Interviewer: The target is the RNA polymerase sigma-70 region 4 domain-containing protein from Weissella: MAISKIFYEYFSGRYSINLKLCDITLNRLNISDATASVYNELKELINRQSETIETTLKVFPKDNQDIITKSYGKDKLTADALAKMYNTTPNHINKVRQKFTQSYKKNGGDVTSHHDILAKLH

The starting antibody Fv, numbered sequentially along each chain, is: VH: EVQLVESGGGLVQPGGSLRLSCAASGFYIEFYDMHWVRQAPGKGLEWVASIDPWDGDTSYADSVKGRFTISADTSKNTAYLQMNSLRAEDTAVYYCARGSRSSLDYWGQGTLVTVSS VL: DIQMTQSPSSLSASVGDRVTITCRASQSIGNFLAWYQQKPGKAPKLLIYSASKLQSGVPSRFSGSRSGTDFTLTISSLQPEDFATYYCQQSYSTSWTFGQGTKVEIK

Backbone model:
Amino acid sequence: MAISKIFYEYFSGRYSINLKLCDITLNRLNISDATASVYNELKELINRQSETIETTLKVFPKDNQDIITKSYGKDKLTADALAKMYNTTPNHINKVRQKFTQSYKKNGGDVTSHHDILAKLH
Amino acid sequence: EVQLVESGGGLVQPGGSLRLSCAASGFYIEFYDMHWVRQAPGKGLEWVASIDPWDGDTSYADSVKGRFTISADTSKNTAYLQMNSLRAEDTAVYYCARGSRSSLDYWGQGTLVTVSS
Amino acid sequence: DIQMTQSPSSLSASVGDRVTITCRASQSIGNFLAWYQQKPGKAPKLLIYSASKLQSGVPSRFSGSRSGTDFTLTISSLQPEDFATYYCQQSYSTSWTFGQGTKVEIK
């Protein structure tokens, strides 16, 4: 539910893995219509969130795009580490992150939890 | 193409007020700091004020604190400088500039403010 | 406030000369230093940010360096379009300050 979790999963590559897992499940010979509907809904959600992330990111200055990518990527660089790398302050780094979160929301970014979609299987 | 266009300069009496505008195009001001820098005739550059238009966070030079107010309207993509209690030493060309990487990467061409009786 | 002291105040040089301008900060400012060029009647133009990094579109004959609180702008081979006034500027504090400027004139 936290928007930052969406960003961590997107920029770390988890969304690519989740799409593959959806495709494996959707290719099962015995899959029910109800289960297929849930996994198709999840794929559509992942694609919407990914598109909004990229649309939101591309309007930022190139340095800020790199800061965002590194903040939420596999290395999860801290505000202090990024401030040193960019010759700036941790407060500036934190503001870049805040601006990205608010811009995602303003662009209609979907905040639906993947777990809430999968819970429909019960 | 990044452009900054200042307006609102002119002749004003000491103690008077004036409002400068800085219209930005080619970028969204909410993603940058916006600054005013002034230059008195024949003199060097003097930083005046800055704002982060996203949250309204501001800073001022000591020479203008309490008299000048920097502001921004992101819906108009415009920064402003409200100058009150003007003094002869405020006479200068006022530049608007965009802040990036702790430096000023784009500048307008300036607007002249003359404070004289 | 952090004082930025430039030297020299002016210099005369010929096309092709190596030109060095220095700027001293009154306290440690890390790499929070920029260099600007200004021609008469024109707005300043950013040359160097973060003490030593060249701004996009600026010719490679311009370079910046730092030694402690001493900063240097170097023009390796002066060109006719380089006759201008140069300013350093610190961005370490929330109150930014410029050096007084260095005028580079044709000899």
């Amino acid at each position: 539910m936290a928007i930052s979790k969406i960003f961590y999963e997107y920029f770390s590559g988890r969304y690519s893995i989740n799409l593959k897992l959806c495709d494996i499940t959707l290719n099962r010979l015995n899959i029910s219509d109800a289960t297929a509907s849930v996994y198709n809904e999840l794929k559509e959600l992942i694609n919407r969130q990914s598109e909004t992330i990229e649309t939101t990111l591309k309007v930022f200055p190139k340095d800020n795009q790199d800061i965002i990518t590194k903040s939420y990527g596999k290395d999860k660089l801290t505000a202090d580490a990024l401030a040193k790398m960019y010759n700036t302050t941790p407060n500036h780094i934190n503001k870049v992150r805040q601006k990205f979160t608010q811009s995602y929301k303003k662009n209609g970014g979907d905040v639906t939890s993947h777990h809430d979609i999968l819970a429909k299987l019960h | 193409e990044v452009q900054l266009v200042e307006s609102g300069g002119g002749l004003v009496q000491p103690g008077g007020s004036l409002r400068l505008s800085c219209a930005a195009s080619g970028f969204y001001i909410e993603f940058y700091d916006m600054h005013w820098v002034r230059q008195a005739p024949g003199k060097g550059l003097e930083w005046v004020a800055s704002i982060d238009p996203w949250d309204g966070d501001t800073s001022y030079a000591d020479s203008v604190k309490g008299r000048f107010t920097i502001s921004a309207d992101t819906s108009k993509n415009t920064a402003y400088l409200q100058m009150n209690s003007l003094r002869a030493e405020d006479t200068a060309v006022y530049y608007c500039a965009r802040g990036s990487r702790s430096s000023l990467d784009y500048w307008g061409q300036g607007t002249l403010v003359t404070v004289s009786s | 406030d952090i004082q930025m002291t430039q030297s020299p105040s002016s210099l005369s040089a010929s096309v092709g000369d190596r030109v060095t301008i220095t700027c001293r900060a009154s306290q440690s400012i890390g790499n929070f230093l920029a260099w600007y060029q200004q021609k008469p009647g024109k707005a300043p133009k950013l040359l160097i940010y973060s003490a030593s990094k060249l701004q996009s579109g600026v010719p490679s004959r311009f370079s910046g360096s730092r030694s402690g609180t001493d900063f240097t702008l170097t023009i390796s081979s002066l060109q006719p379009e380089d006759f201008a006034t140069y300013y350093c500027q610190q961005s370490y504090s929330t109150s930014w300050t410029f050096g007084q400027g260095t005028k580079v004139e044709i000899k």

Designer: All structures and binding changes here come from a computational model's assessment of predicted interfaces, not from measurement.

Interviewer: What does light-chain K53R in CDR-L2 do?

Designer: K53 has no stable contact with the target, and predicted affinity is essentially unchanged. Arginine keeps the positive charge and finds no steady partner either, so the starting design remains the baseline.

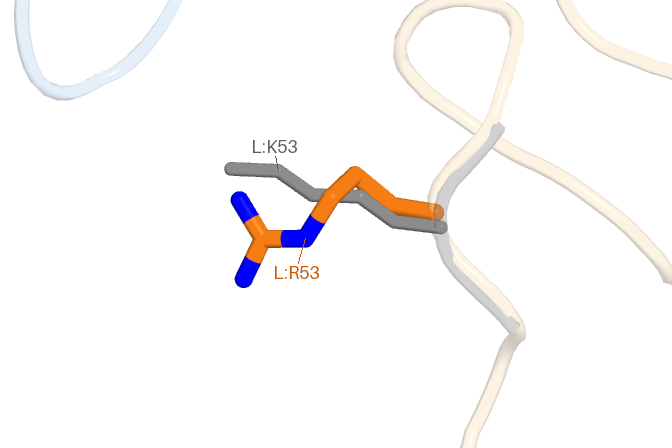
Light-chain K53R, with the old side chain gray and the new one orange; target residues, blue in these close-ups, are too distant to appear. The close-ups each come from a single predicted structure, whose polar contacts are dashed; some don't hold up in repeat predictions, and the text doesn't count them.

Interviewer: And heavy-chain W54F in CDR-H2?

Designer: W54 rests against the target's K99 and Q102. The variant is predicted to bind worse. Phenylalanine still meets both, plus Q98, so this helix may prefer tryptophan's broader ring or its hydrogen-bonding NH.

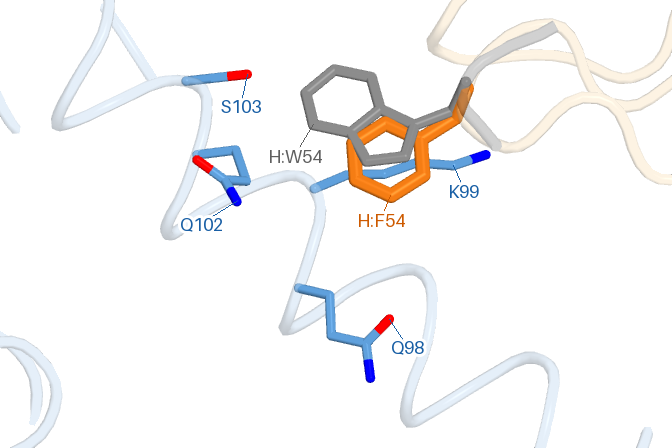
Heavy-chain W54F beside target Q98, K99, Q102 and S103.

Interviewer: What about heavy-chain Y32F with D52S?

Designer: Y32 lies against target P61, while D52 forms salt bridges with target K95 and K99. This design ranks far worse, and the model cannot place it reliably. Losing the charge that pairs with those lysines is a plausible cause, though the missing tyrosine hydroxyl could also matter.

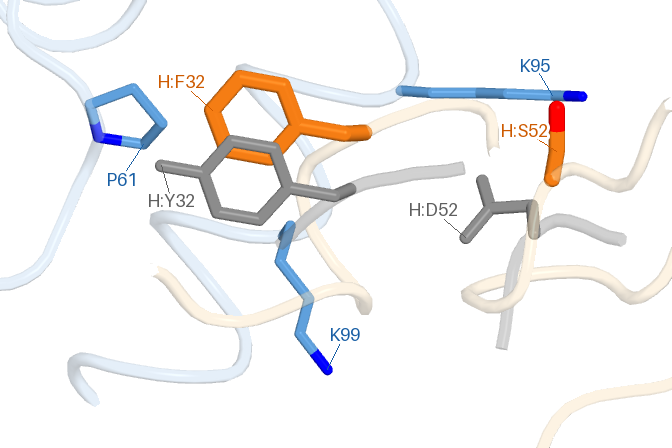
Heavy-chain Y32F and D52S with target P61, K95 and K99.

Interviewer: How does heavy-chain G99D in CDR-H3 fare?

Designer: The glycine makes no lasting target contact. Predicted affinity decreases sharply, and the binding arrangement becomes uncertain. Contacts don't explain this; aspartate may disturb the loop in this particular design.

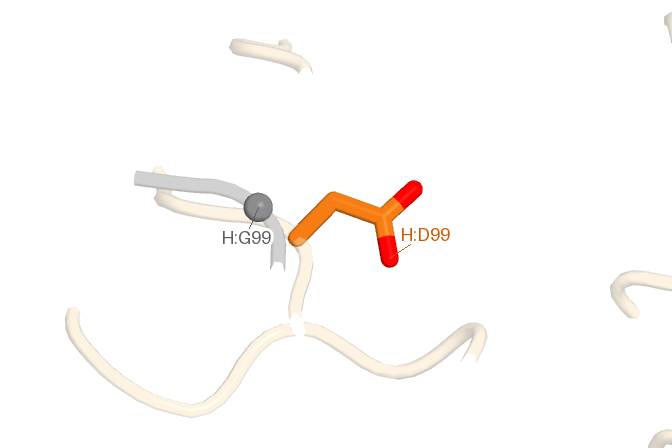
Heavy-chain G99D, with no target residue near enough to draw.

Interviewer: Suppose heavy-chain F31M is combined with D52N?

Designer: F31 covers target V59, F60 and P61, and D52 pairs with the lysines. I expect a much weaker binder, again with no dependable placement. An aromatic ring leaves a hydrophobic patch and a charge disappears, so either could be responsible.

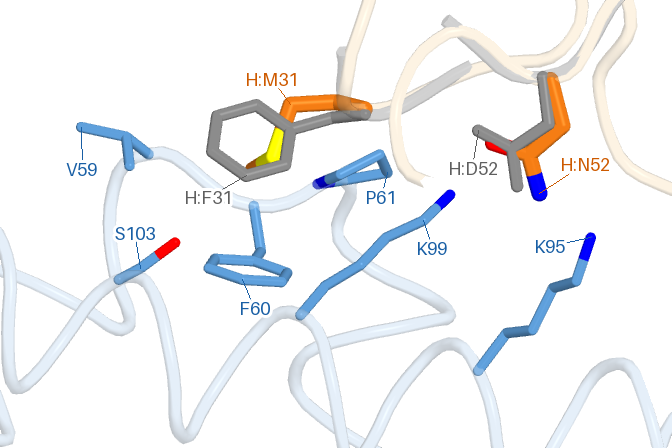
Heavy-chain F31M and D52N, overlaid on the earlier pose, with target V59, F60, P61, K95, K99 and S103.

Interviewer: What happens with light-chain S50G?

Designer: S50, in CDR-L2, sits against target N87. The design ranks better and becomes the baseline. Glycine only grazes N87, and light-chain N31 loses its hydrogen bond there, but heavy-chain R101 and S102 both gain hydrogen bonds to that residue. Removing the side chain probably lets this target loop settle against CDR-H3.

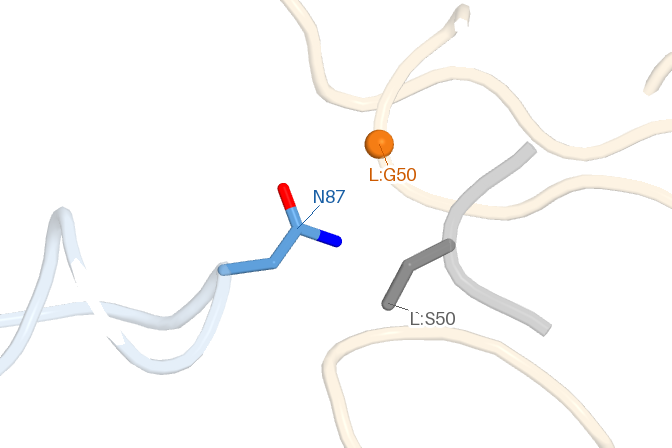
Light-chain S50G next to target N87.

Interviewer: From there, what of heavy-chain D57T with S102P?

Designer: D57 makes a salt bridge with target K95, and S102 hydrogen-bonds to the backbone of N87. Predicted affinity decreases. Both replacements only brush those partners, and heavy-chain R101 loses its bond to N87. Threonine lacks the charge and proline constrains the loop, but their effects can't be separated.

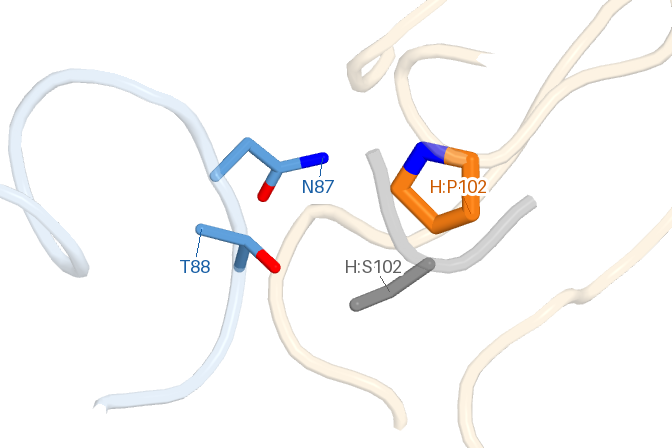
Heavy-chain S102P near target N87 and T88.

Interviewer: And light-chain F32S in CDR-L1?

Designer: F32 leans on target T88 in the baseline. This one is expected to be a weaker binder. Serine hardly reaches N87, and the heavy-chain R101 bond to N87 goes too. The ring's bulk likely helps seat that loop.

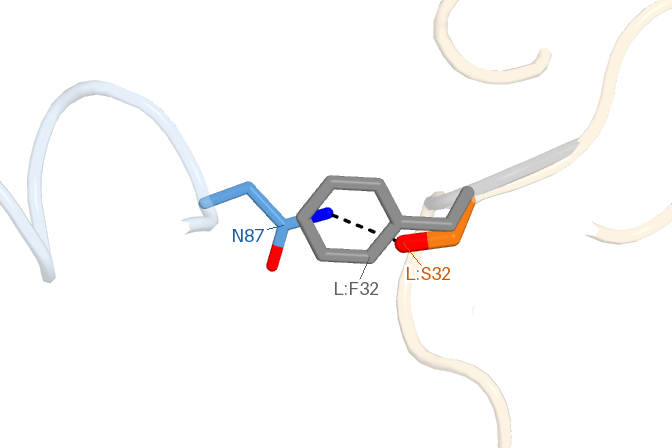
Light-chain F32S by target N87, with the old binder overlaid on the new pose.

Interviewer: What does light-chain Y49S do?

Designer: Y49 is a framework residue that presses against target N87. The design ranks far worse. Serine makes no steady contact, and hydrogen bonds from heavy-chain R101 to N87 and W54 to Q102 disappear. The tyrosine seems to brace the wider interface.

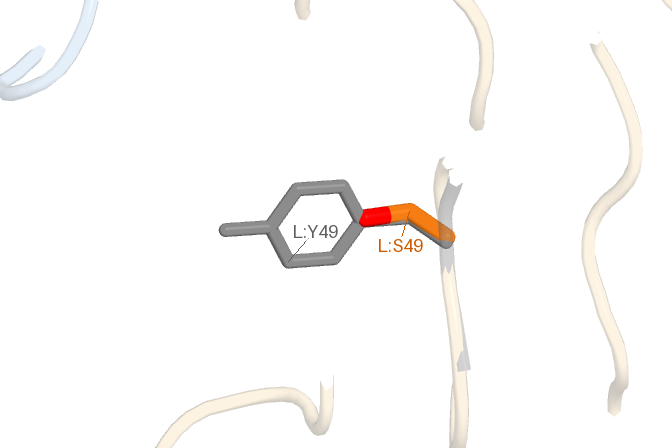
Light-chain Y49S, with the old binder overlaid on the new pose and no target residue within drawing range.

Interviewer: How about heavy-chain S102G?

Designer: That is the CDR-H3 serine bonded to the target's N87 backbone. The variant is predicted to bind much worse. Glycine scarcely contacts N87; having no side chain, it may leave a gap and make the loop too flexible.

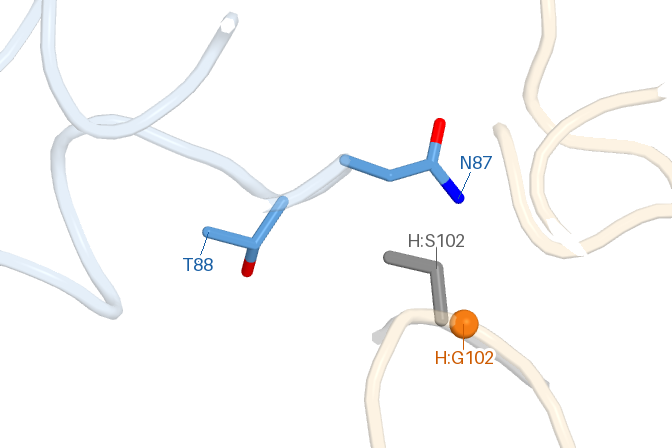
Heavy-chain S102G near target N87 and T88.

Interviewer: What if heavy-chain Y32A comes with R101N?

Designer: Y32 contacts target P61, while R101 has a salt bridge to D63 and a backbone hydrogen bond to N87. Predicted affinity decreases steeply. Alanine still touches P61, and asparagine meets K62 and hydrogen-bonds to D63, but heavy-chain F31 leaves P61. The new bonds apparently cannot make up for the lost charge, the lost ring, or both.

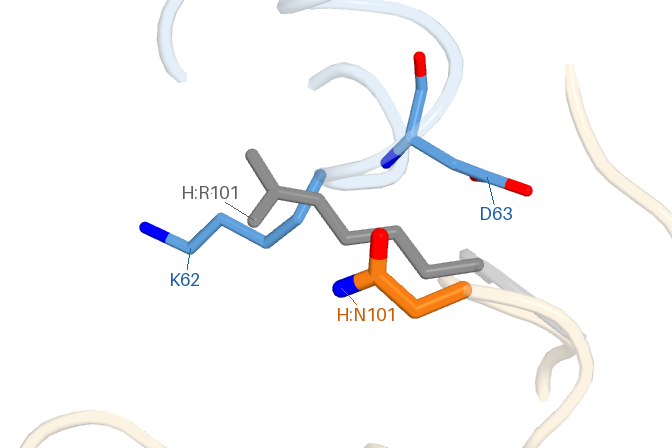
Heavy-chain R101N with target K62 and D63, the old binder overlaid on the new pose.

Interviewer: And heavy-chain W54Y with R101I?

Designer: In the baseline, W54 lies along target Q98, K99 and Q102, hydrogen-bonding to Q102, and R101 links D63 and N87. The pair ranks far worse. The binder shifts, tyrosine keeps only K99, and isoleucine nestles among D63, I67, Y86, T88 and H92, with a backbone bond to N64. That added packing seems a poor trade for the salt bridge and tryptophan contacts, though neither substitution is isolated.

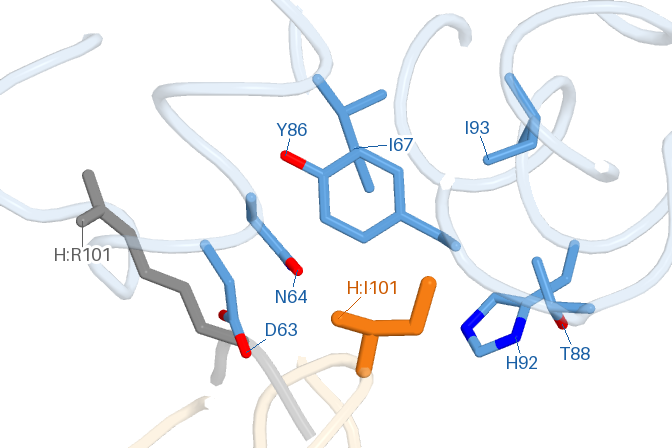
Heavy-chain R101I among target D63, N64, I67, Y86, T88, H92 and I93, the old binder overlaid on the new pose.

Interviewer: What about light-chain Y49M?

Designer: This replaces the framework tyrosine against target N87, and the design is predicted to bind worse, though less severely than with serine. Methionine holds no steady contact, and the same heavy-chain R101 and W54 hydrogen bonds are lost. A flexible hydrophobic chain appears unable to stand in for a flat ring.

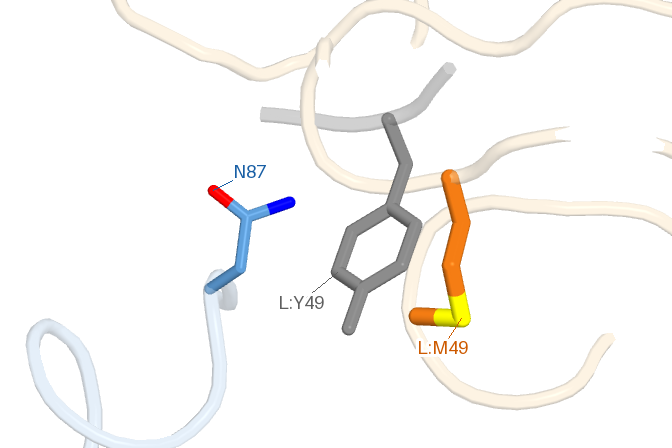
Light-chain Y49M beside target N87.

Interviewer: How does heavy-chain S102K fare with light-chain K53R?

Designer: S102 has its bond to the target's N87 backbone, and K53 now skims K84 and M85. Predicted affinity increases, making this the baseline. Lysine lightly touches N87, T88 and T89, so the serine's bond is not indispensable. Arginine hydrogen-bonds to the backbone of K84 and M85, at a helix end where exposed carbonyls suit its guanidinium group. K53R alone made no difference earlier, so S50G may have brought it within reach, or the lysine may supply the gain.

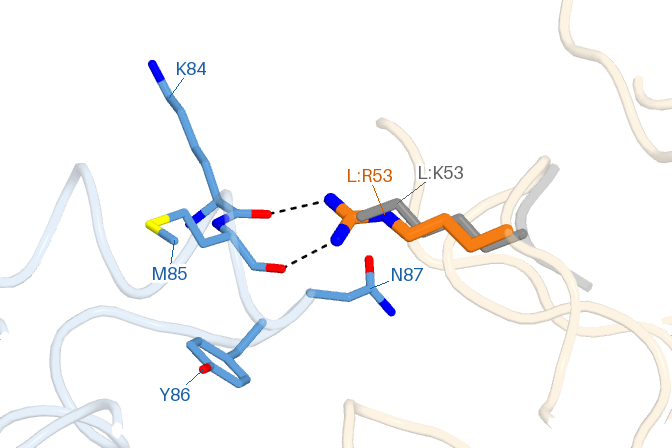
Light-chain K53R with target K84, M85, Y86 and N87.

Interviewer: What about heavy-chain E30R plus light-chain Y49F?

Designer: E30 hydrogen-bonds through its backbone to target K99, and Y49 rests on N87. The design ranks about the same, so the baseline stays. Arginine only glances off V59 and K99, while phenylalanine preserves the N87 contact. Unless the substitutions offset each other, the ring at light-chain 49 matters more than its hydroxyl.

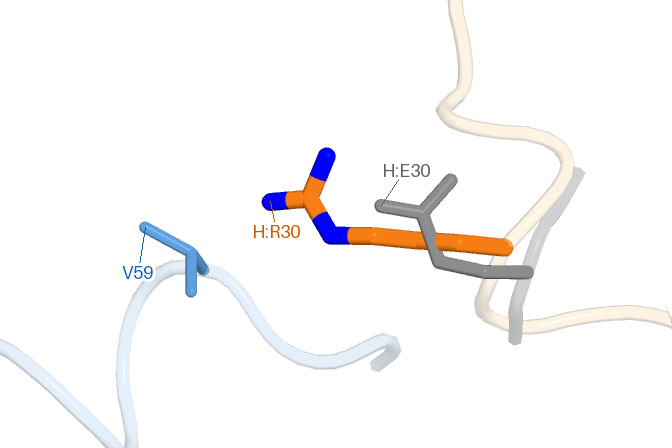
Heavy-chain E30R near target V59.

Interviewer: And heavy-chain G99D with light-chain Y92S in CDR-L3?

Designer: Neither original residue has a steady target contact. The design is expected to be a stronger binder and becomes the baseline. The new residues make no steady contact either, but heavy-chain K102 now settles against T88. An indirect change in loop shape is possible, though the contacts can't establish why. G99D alone ranked far worse in the starting design, so its effect may depend on Y92S or the substitutions kept since.

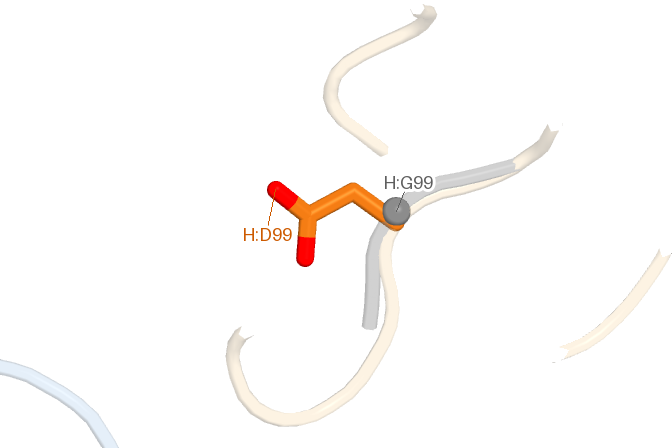
Heavy-chain G99D, with no target residue close enough to show.

Interviewer: Which design is best overall?

Designer: That one, which carries heavy-chain G99D and S102K with light-chain S50G, K53R and Y92S. It ranks far better than the start, and its predicted interface is confident.

Its sequence is: VH: EVQLVESGGGLVQPGGSLRLSCAASGFYIEFYDMHWVRQAPGKGLEWVASIDPWDGDTSYADSVKGRFTISADTSKNTAYLQMNSLRAEDTAVYYCARDSRKSLDYWGQGTLVTVSS VL: DIQMTQSPSSLSASVGDRVTITCRASQSIGNFLAWYQQKPGKAPKLLIYGASRLQSGVPSRFSGSRSGTDFTLTISSLQPEDFATYYCQQSSSTSWTFGQGTKVEIK

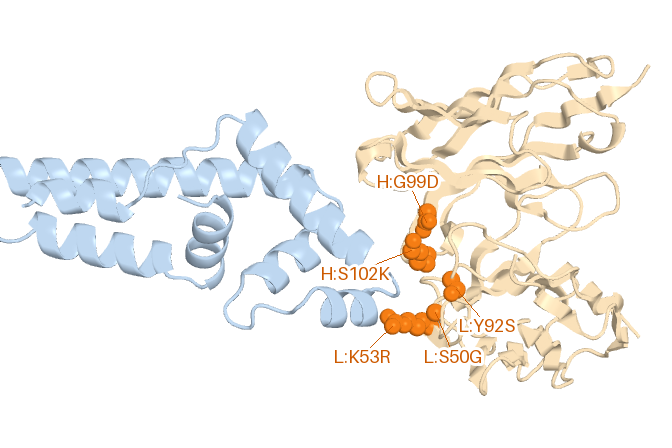
The whole final complex, with the target pale blue, the binder pale orange and the side chains that differ from the start as orange spheres.

Interviewer: So what does this target want from a binder?

Designer: The predictions favor acidic side chains at heavy-chain 52, 55 and 57, facing target K95 and K99, with tryptophan at 54 along Q98, K99 and Q102. They favor aromatic heavy-chain Y28, F31 and Y32 over the V59 to P61 patch, and heavy-chain R101 pairing with D63 while contacting Y86 and N87. Apart from W54, the support for these comes from modelled contacts or paired substitutions.

Around target N87 and T88, the model prefers rings at light-chain 32 and 49, with glycine leaving room at 50. Light-chain R53, bonded to the K84 and M85 backbone, is favored together with heavy-chain K102 beside T88. Heavy-chain D99 is favored only in the later background, alongside light-chain S92.

The predictions argue against neutralizing the salt bridges, replacing the interface rings with small or flexible side chains, shrinking heavy-chain W54, or putting glycine at heavy-chain 102.